Reading side-chain changes in a minibinder for a hydrolase

The target is a haloacid dehalogenase-like hydrolase from Bacteria candidate phyla.

Target sequence: MKTIIFDIDGTITNMWPIEKSVLLGMLRKNTIKEIDEIYQQQTKKTYQIYNKISKEKLTQKEFYRRYNRTFLKLLINNQLPKPAKYTIVNWIISNHNLYHFVYVTGGQRLETKYVLDMLKVSKYFDFTNSLDKSNCRFAKKTGIPYKIIKRRFNNCLVITDSKNDCLGAIKTEITFIKV

Starting binder: MSESELLNENFVEFVKAVVTGKNVKLPKKHIKSGILKFKLGLKNADKWYLDEEAIKIIKKLIKKMEKL

The two are predicted to dock like this:
Amino acid sequence: MKTIIFDIDGTITNMWPIEKSVLLGMLRKNTIKEIDEIYQQQTKKTYQIYNKISKEKLTQKEFYRRYNRTFLKLLINNQLPKPAKYTIVNWIISNHNLYHFVYVTGGQRLETKYVLDMLKVSKYFDFTNSLDKSNCRFAKKTGIPYKIIKRRFNNCLVITDSKNDCLGAIKTEITFIKV
Amino acid sequence: MSESELLNENFVEFVKAVVTGKNVKLPKKHIKSGILKFKLGLKNADKWYLDEEAIKIIKKLIKKMEKL
């Protein structure tokens, strides 16, 4: 059975509205304009945006803990935006019996599960063999996340919107579809 | 229930129902799986980057579910 390795952000949904909501909850100020301006100027990680606006110098680990705590508060208060349903979601729903689905993301386990739950596809994914910030520290452009999955499953295909992800797939000799 | 099965279940609907519902009838099977799911989160708190405040939030949710 072919294993399909999905990217999340830009492929299944747009993660930015969720990430922005969490950043706003962390910053305690009306910083929407500042966040949007930095995001538009840079393809930067939420950690870097937070440190620039807050002028705090959190380590990544400290940032992730505050991020996930704030995410949980927004979740229990029903204040998280609904994820956009990209077209590939319909393909996932229609084809889940034909393929083994995993994901590889630089995102947090909680926000990734939230998105897949809200899109009603979490039951089609093998979370044990998927990679996120909880179990893989390496960027996809290095190829290391894809090498981990290729060691477990012989027949892999990467589906992503990202050029960097494609570079990682090339490094590990995995076929890809850029969407 | 295995870790894989817990991760695949949709916990968002249970969180919303537990938080918003007074006298909401939830299936007992879903309450039990929800409790196990949040206990899995506590077991993996370090890996999932959950601080002490996040842990307290999860523990309160578990206690709320146990009273249902």
């Amino acid at each position: 059975m072919k294993t399909i390795i999905f990217d999340i952000d830009g492929t299944i949904t747009n993660m930015w509205p969720i990430e922005k909501s969490v950043l706003l909850g962390m910053l305690r100020k009306n910083t929407i304009k500042e966040i949007d301006e930095i995001y538009q100027q840079q393809t930067k990680k939420t950690y870097q945006i937070y440190n620039k606006i807050s002028k705090e110098k959190l380590t990544q680990k400290e940032f992730y803990r505050r991020y996930n705590r704030t995410f949980l508060k927004l979740l229990i208060n029903n204040q998280l935006p609904k994820p956009a349903k990209y077209t590939i979601v319909n393909w996932i729903i229609s084809n889940h019996n034909l393929y083994h689905f995993v994901y590889v993301t630089g995102g947090q386990r909680l926000e990734t599960k939230y998105v897949l739950d809200m899109l009603k596809v979490s039951k089609y994914f093998d979370f044990t063999n998927s990679l996120d910030k909880s179990n893989c520290r390496f960027a996809k452009k290095t190829g290391i996340p894809y090498k981990i999955i290729k060691r477990r499953f012989n027949n892999c295909l990467v589906i992503t919107d990202s050029k960097n992800d494609c570079l990682g797939a090339i490094k590990t000799e995995i076929t890809f579809i850029k969407v | 229930m295995s870790e894989s099965e817990l991760l695949n279940e949709n916990f968002v609907e249970f969180v919303k129902a537990v938080v918003t519902g007074k006298n909401v009838k939830l299936p007992k099977k879903h309450i039990k799986s929800g409790i196990l799911k949040f206990k899995l989160g506590l077991k993996n708190a370090d890996k999932w980057y959950l601080d002490e405040e996040a842990i307290k939030i999860i523990k309160k949710l578990i206690k709320k579910m146990e009273k249902l």

All structures and outcomes here come from a structural model, so they are plausible predictions that no experiment has verified.

Round 1 is L7E + F11L + I58V + L61M. The binder's Leu7, Phe11, Ile58 and Leu61 rest on target Phe127, Lys113 and Asp117, Leu72, and Ile76, respectively. With these mutations in place, the target is predicted to be engaged less well than by the starting design, which remains the baseline. Glu7 gains a salt bridge to target Arg109 and Met61 still meets Ile76, but Leu11 loses its packing and Val58 hardly reaches Leu72. The lost packing may outweigh the new charge pair.

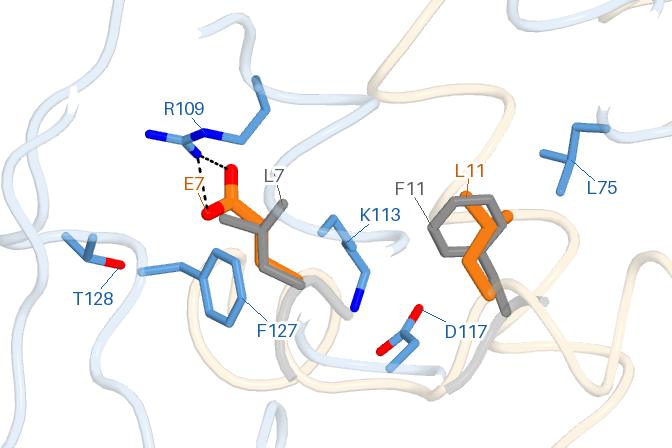
L7E and F11L near target Arg109, Lys113, Asp117 and Phe127, with old side chains gray, new ones orange and target residues blue. These views use one predicted model apiece and draw its polar contacts as dashes; only those that persist from model to model count as bonds in the text.

Round 2 is N10Y + A54W. Loop residue Asn10 hydrogen-bonds to the backbone of target Asp117, and Ala54, in the binder's fourth helix, lies against target Arg69. Predicted binding is far weaker than for the baseline. The model cannot place the binder reliably, so there are no new contacts to read. Tryptophan may be too large for a spot that alanine fills, though Tyr10 could also contribute.

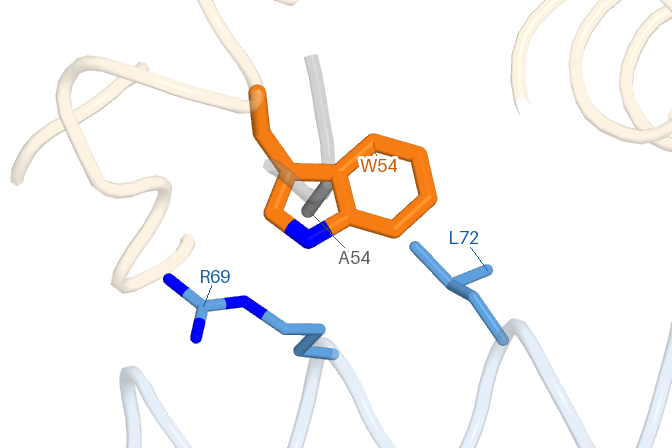
A54W beside target Arg69 and Leu72.

Round 3 is S4D + Y49F. Ser4 grazes target Thr128, while Tyr49, in a binder loop, packs against target Lys61, Tyr64, Arg65 and Lys133. The predicted verdict is no change, and the baseline stays. Asp4 hydrogen-bonds to Thr128. Phe49 keeps the packing and adds target Arg137 and a backbone hydrogen bond to Asn68, suggesting that the ring matters more than its hydroxyl.

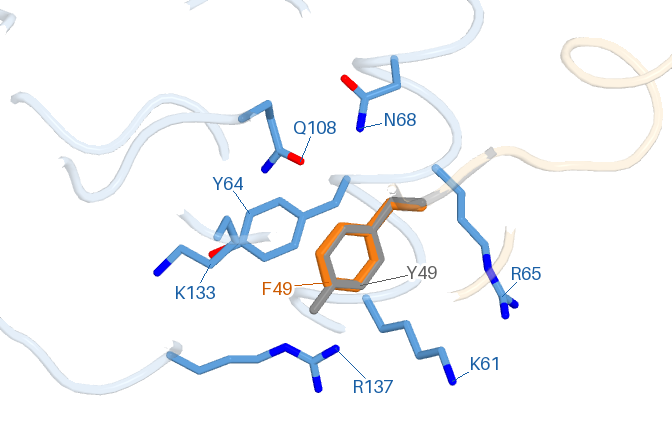
Y49F among target Lys61, Tyr64, Arg65, Asn68, Lys133 and Arg137.

Round 4 is L6W + L50F + E53F + A54I. Leu6 has no lasting contact, and Leu50 brushes target Asn68, Leu72 and Leu110. Glu53 forms salt bridges with target Arg69 and Lys73, next to Ala54. This mutant is expected to bind much more loosely, and no dependable pose emerges. Removing the acid and enlarging position 54 are both plausible causes.

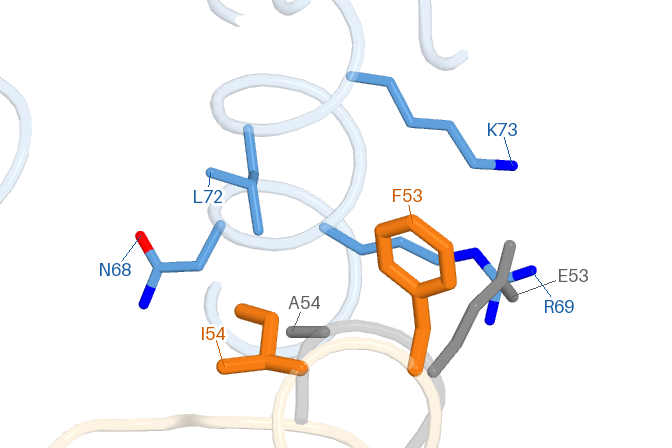
E53F and A54I facing target Asn68, Arg69, Leu72 and Lys73.

Round 5 is N8G + F11L. Asn8, in the first helix, touches target Lys123 and makes a backbone hydrogen bond to Ser122; Phe11, in the second, lies on target Lys113 and Asp117. The pair appears inconsequential for predicted binding and is not kept. Gly8 gives up its contacts, but Leu11 now packs on target Leu75 and Lys113. Leucine is tolerated here, so it probably does not explain round 1 by itself.

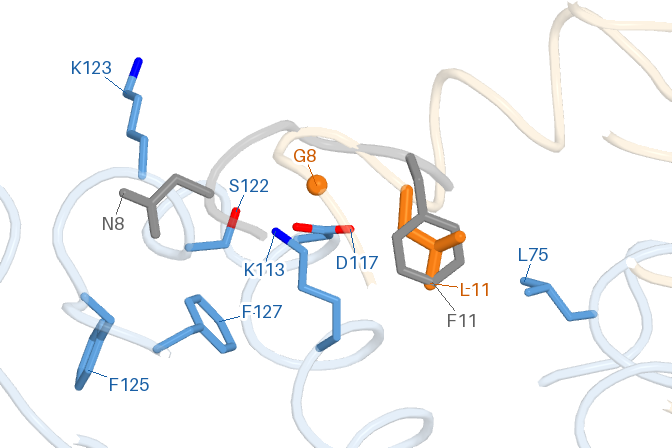
F11L and N8G near target Leu75, Lys113, Asp117, Ser122 and Lys123.

Round 6 is Y49L + E53R + A54L + I57K. Besides Tyr49, Glu53 and Ala54, this changes Ile57, which leans on target Lys73 and Ile76. In the model, the mutant looks like a large step backward, with no trustworthy placement. Arg53 and Lys57 put positive charge by the target's Arg69 and Lys73, where repulsion is likely. The missing ring at 49 and the bulk at 54 may add to the damage.

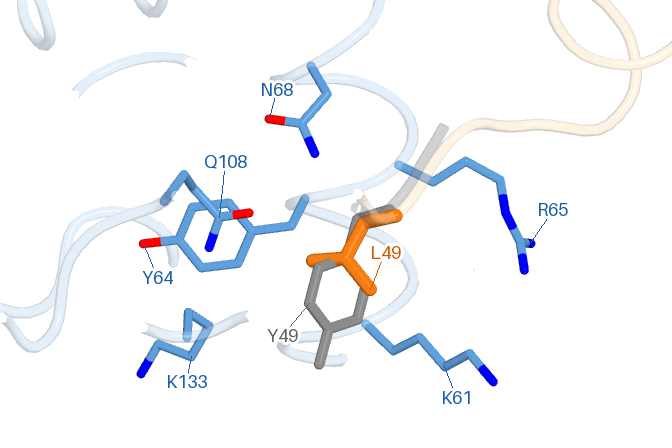
Y49L near target Lys61, Tyr64, Arg65 and Lys133.

Round 7 is N8Q + V19T. Asn8 sits by target Ser122 and Lys123, and Val19 packs on target Ile76. With both mutations in place, the target is predicted to be engaged far better, and this becomes the baseline. Gln8 packs on target Ser122, Lys123 and Phe127 and hydrogen-bonds to the backbones of Lys123 and Phe125, while Thr19 simply retains Ile76. The new bonds are the likelier source of the gain, although neither mutation is tested alone.

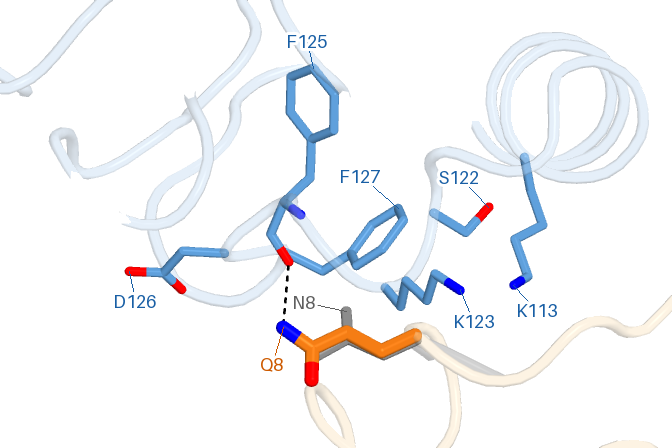
N8Q beside target Ser122, Lys123, Phe125 and Phe127.

Round 8 is E9Y + V15Y + Y49L + E53S. Glu9 makes a backbone hydrogen bond to target Lys113, Val15 covers target Leu75 and Ile76, and Tyr49 and Glu53 hold their earlier contacts. Computed binding is much weaker than for the baseline, and the pose is uncertain. As in round 6, the ring at 49 and the acid at 53 disappear together, so their effects cannot be separated.

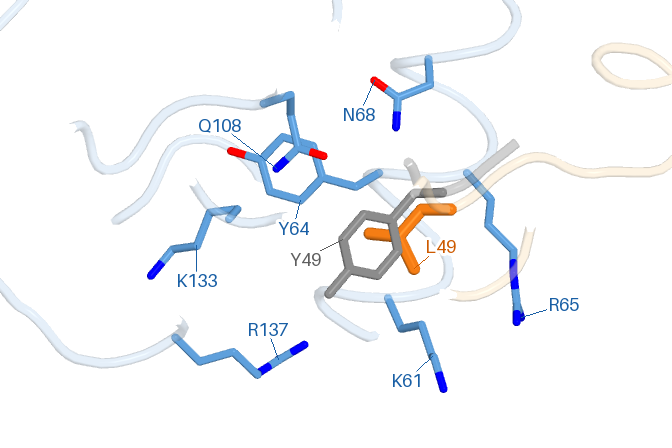
Y49L near target Lys61, Tyr64, Arg65 and Arg137.

Round 9 is F14A + K37F + K47E + A54S. Phe14 and Lys37 have no stable target contact, Lys47 skims target Ser134, and Ala54 lies on Arg69. The predicted verdict is improvement, and all four mutations carry forward. Phe37, in the third helix, packs on target Arg109, Leu110 and Lys113, whose hydrocarbon portions can suit an aromatic ring. Glu47 sits lightly by target Lys133 and Arg137, a better charge match; Ser54 makes only glancing contact and Ala14 none. The added packing plausibly helps, but the credit is shared.

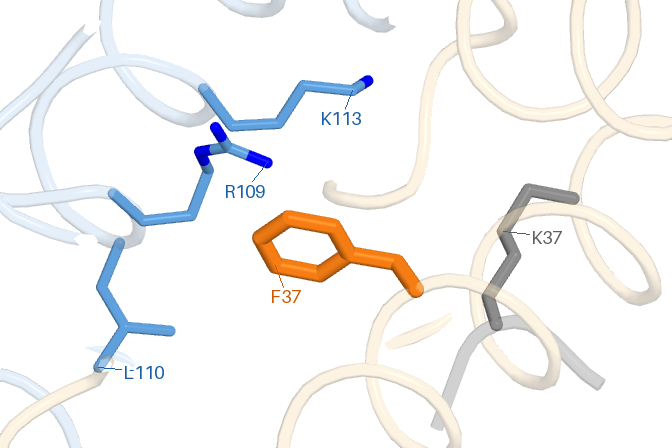
K37F against target Arg109, Leu110 and Lys113.

Round 10 is L7Y + W48Y + Y49D + L50E. Leu7 bonds through its backbone to target Lys113. Trp48 packs on target Arg109, Leu110 and Ser134, Tyr49 occupies the site around Tyr64, and Leu50 touches the target only lightly. This mutant is predicted to bind far more loosely. Tyr7 hydrogen-bonds to Arg109 and Asp49 pairs with target Lys61, but Tyr48 makes little contact and Glu50 none. The loop loses its backbone bonds to target Asn68, and binder Asp46 loses its salt bridge to Arg65. New polar contacts seem unable to replace the loop's aromatic packing.

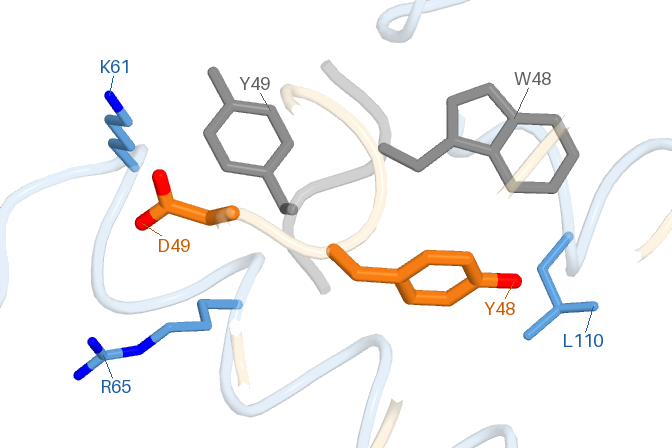
Y49D and W48Y near target Lys61, Arg65 and Leu110, with the old binder laid onto the new pose.

Round 11 is E3D + Q8S. Glu3 has no steady partner, while Gln8 packs on and bonds to target Lys123 and Phe125. The pair appears to make no real difference to predicted binding, so the baseline stands. Asp3 also lacks a partner. Ser8 loses the packing on Phe125 but preserves the hydrogen bonds, hinting that these matter more than side-chain length.

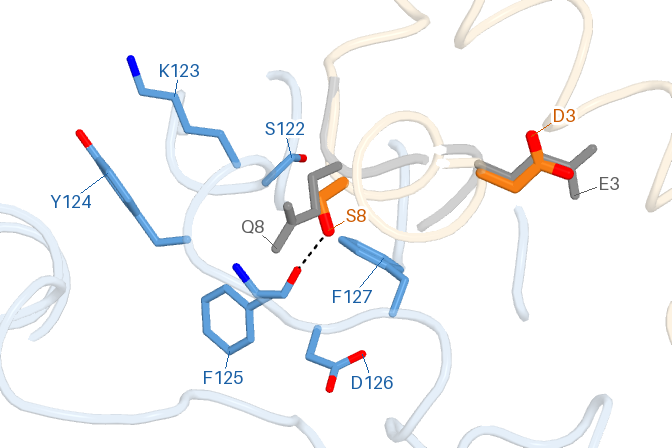
Q8S and E3D, shown with target residues Ser122 through Phe127.

Round 12 is Q8E + V15W + S54I + I58Y. Gln8 holds target Lys123 and Phe125, Val15 meets Leu75, Ser54 lies loosely near Arg69, and Ile58 meets Leu72. By prediction, the mutant looks like a major setback. The larger residues all find packing partners, yet binder Phe11 and Val12 lose their packing on target Tyr114. Glu8 loses the bond to Phe125 and sits near the like charge of target Asp126. Repulsion and crowding may both contribute.

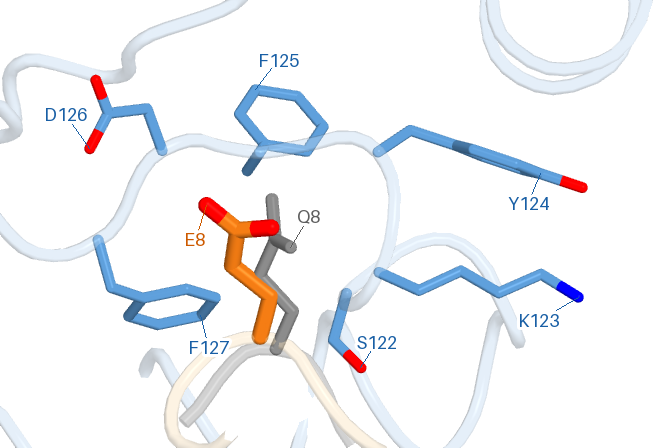
Q8E near target Lys123, Phe125 and Asp126.

Round 13 is N10G + D51E. Asn10 bonds to target Asp117, and loop residue Asp51 packs on target Arg65 and forms a salt bridge with Arg69. The modelled target is engaged about as well as by the baseline, which is retained. Glu51 keeps these contacts, so either acid seems to serve. Gly10 loses its hydrogen bond, perhaps offset by a new backbone bond from binder Val12 to Asp117.

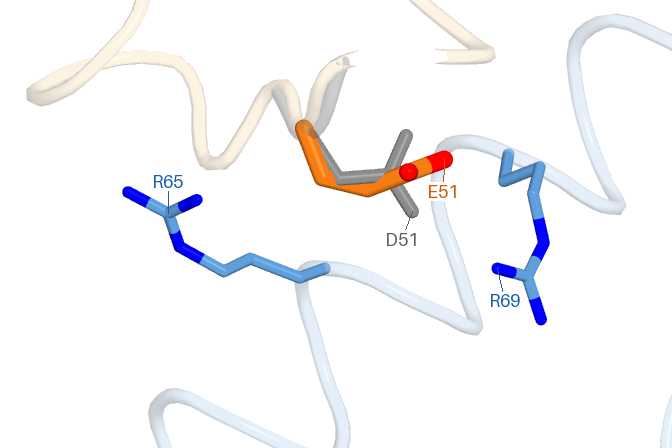
D51E beside target Arg65 and Arg69.

Round 14 is F11M + Y49F. Phe11 packs on target Lys113, Tyr114 and Asp117, and Tyr49 both packs on and hydrogen-bonds to target Arg137. Predicted binding is stronger, making this the baseline. Met11 packs only on Lys113, binder Val12 gains a backbone bond to Asp117, and Phe49 loses the Arg137 hydrogen bond while adding target Lys133. The contacts do not clearly explain the gain, especially as Y49F was part of a neutral pair in round 3.

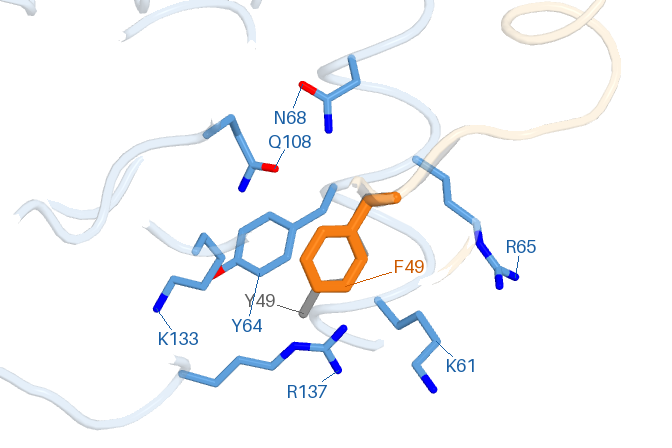
Y49F among target Lys61, Tyr64, Arg65, Lys133 and Arg137.

Round 15 is F49W + S54G. Phe49 fills the site around target Tyr64, and Ser54 sits lightly near target Arg69 and Leu72. The computed verdict is no change, so neither mutation is adopted. Trp49 keeps target Lys61, Tyr64 and Arg137 but trades Arg65 and Lys133 for Gln60, while Gly54 makes little contact. Apparently another ring at 49 and another small residue at 54 are acceptable.

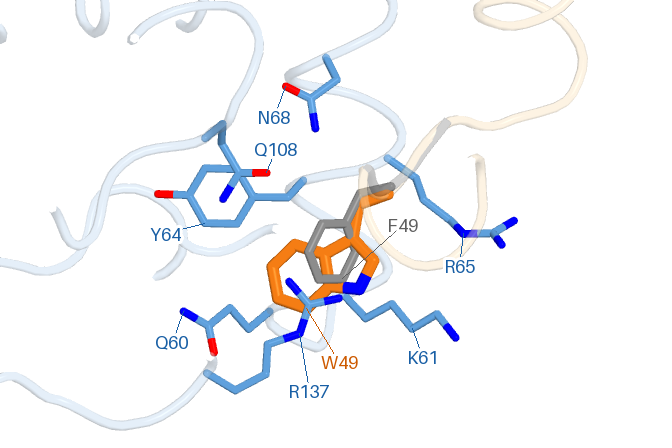
F49W near target Gln60, Lys61, Tyr64 and Arg137.

The best design is that of round 14, carrying N8Q + F11M + F14A + V19T + K37F + K47E + Y49F + A54S. It has a confidently modelled interface and is predicted to bind far better than the start.

Final binder: MSESELLQENMVEAVKAVTTGKNVKLPKKHIKSGILFFKLGLKNADEWFLDEESIKIIKKLIKKMEKL

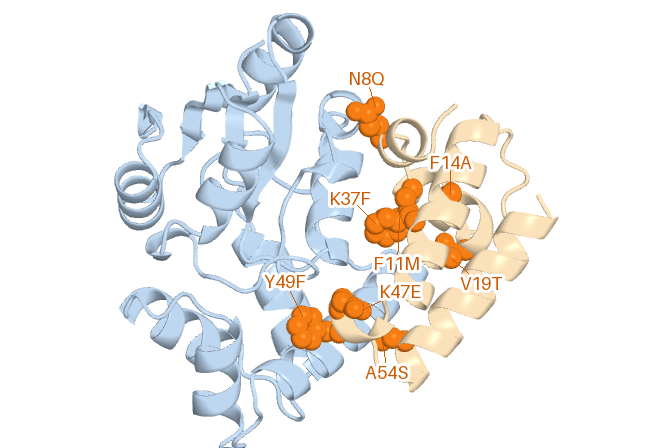
The final complex, with the target pale blue, the binder pale orange and side chains that differ from the start as orange spheres.

For this target, the predictions favor an aromatic binder loop, with tryptophan at 48 against target Arg109 and Leu110 and a ring at 49 against target Lys61, Tyr64 and Arg65. Phenylalanine at 37 extends that packing. They favor acids at 46, 51 and 53, facing target Arg65, Arg69 and Lys73, and aliphatic residues at 15, 57, 58 and 61 over target Leu72, Leu75 and Ile76. Position 8 does best with glutamine or serine bonding to the backbone of target Lys123 and Phe125. Positions 7 to 12 also supply backbone bonds to target Lys113 and Asp117, with a nonpolar side chain at 11.

The predictions disfavor bulk at 54, where glycine, alanine and serine are accepted, and large rings at 15. They also argue against losing the ring at 49 or the acid at 53, and against placing an acid near target Asp126 or a base near target Arg69 and Lys73. Each warning comes from mutations made in combination, so the recurring patterns at 49, 53 and 54 deserve the most weight.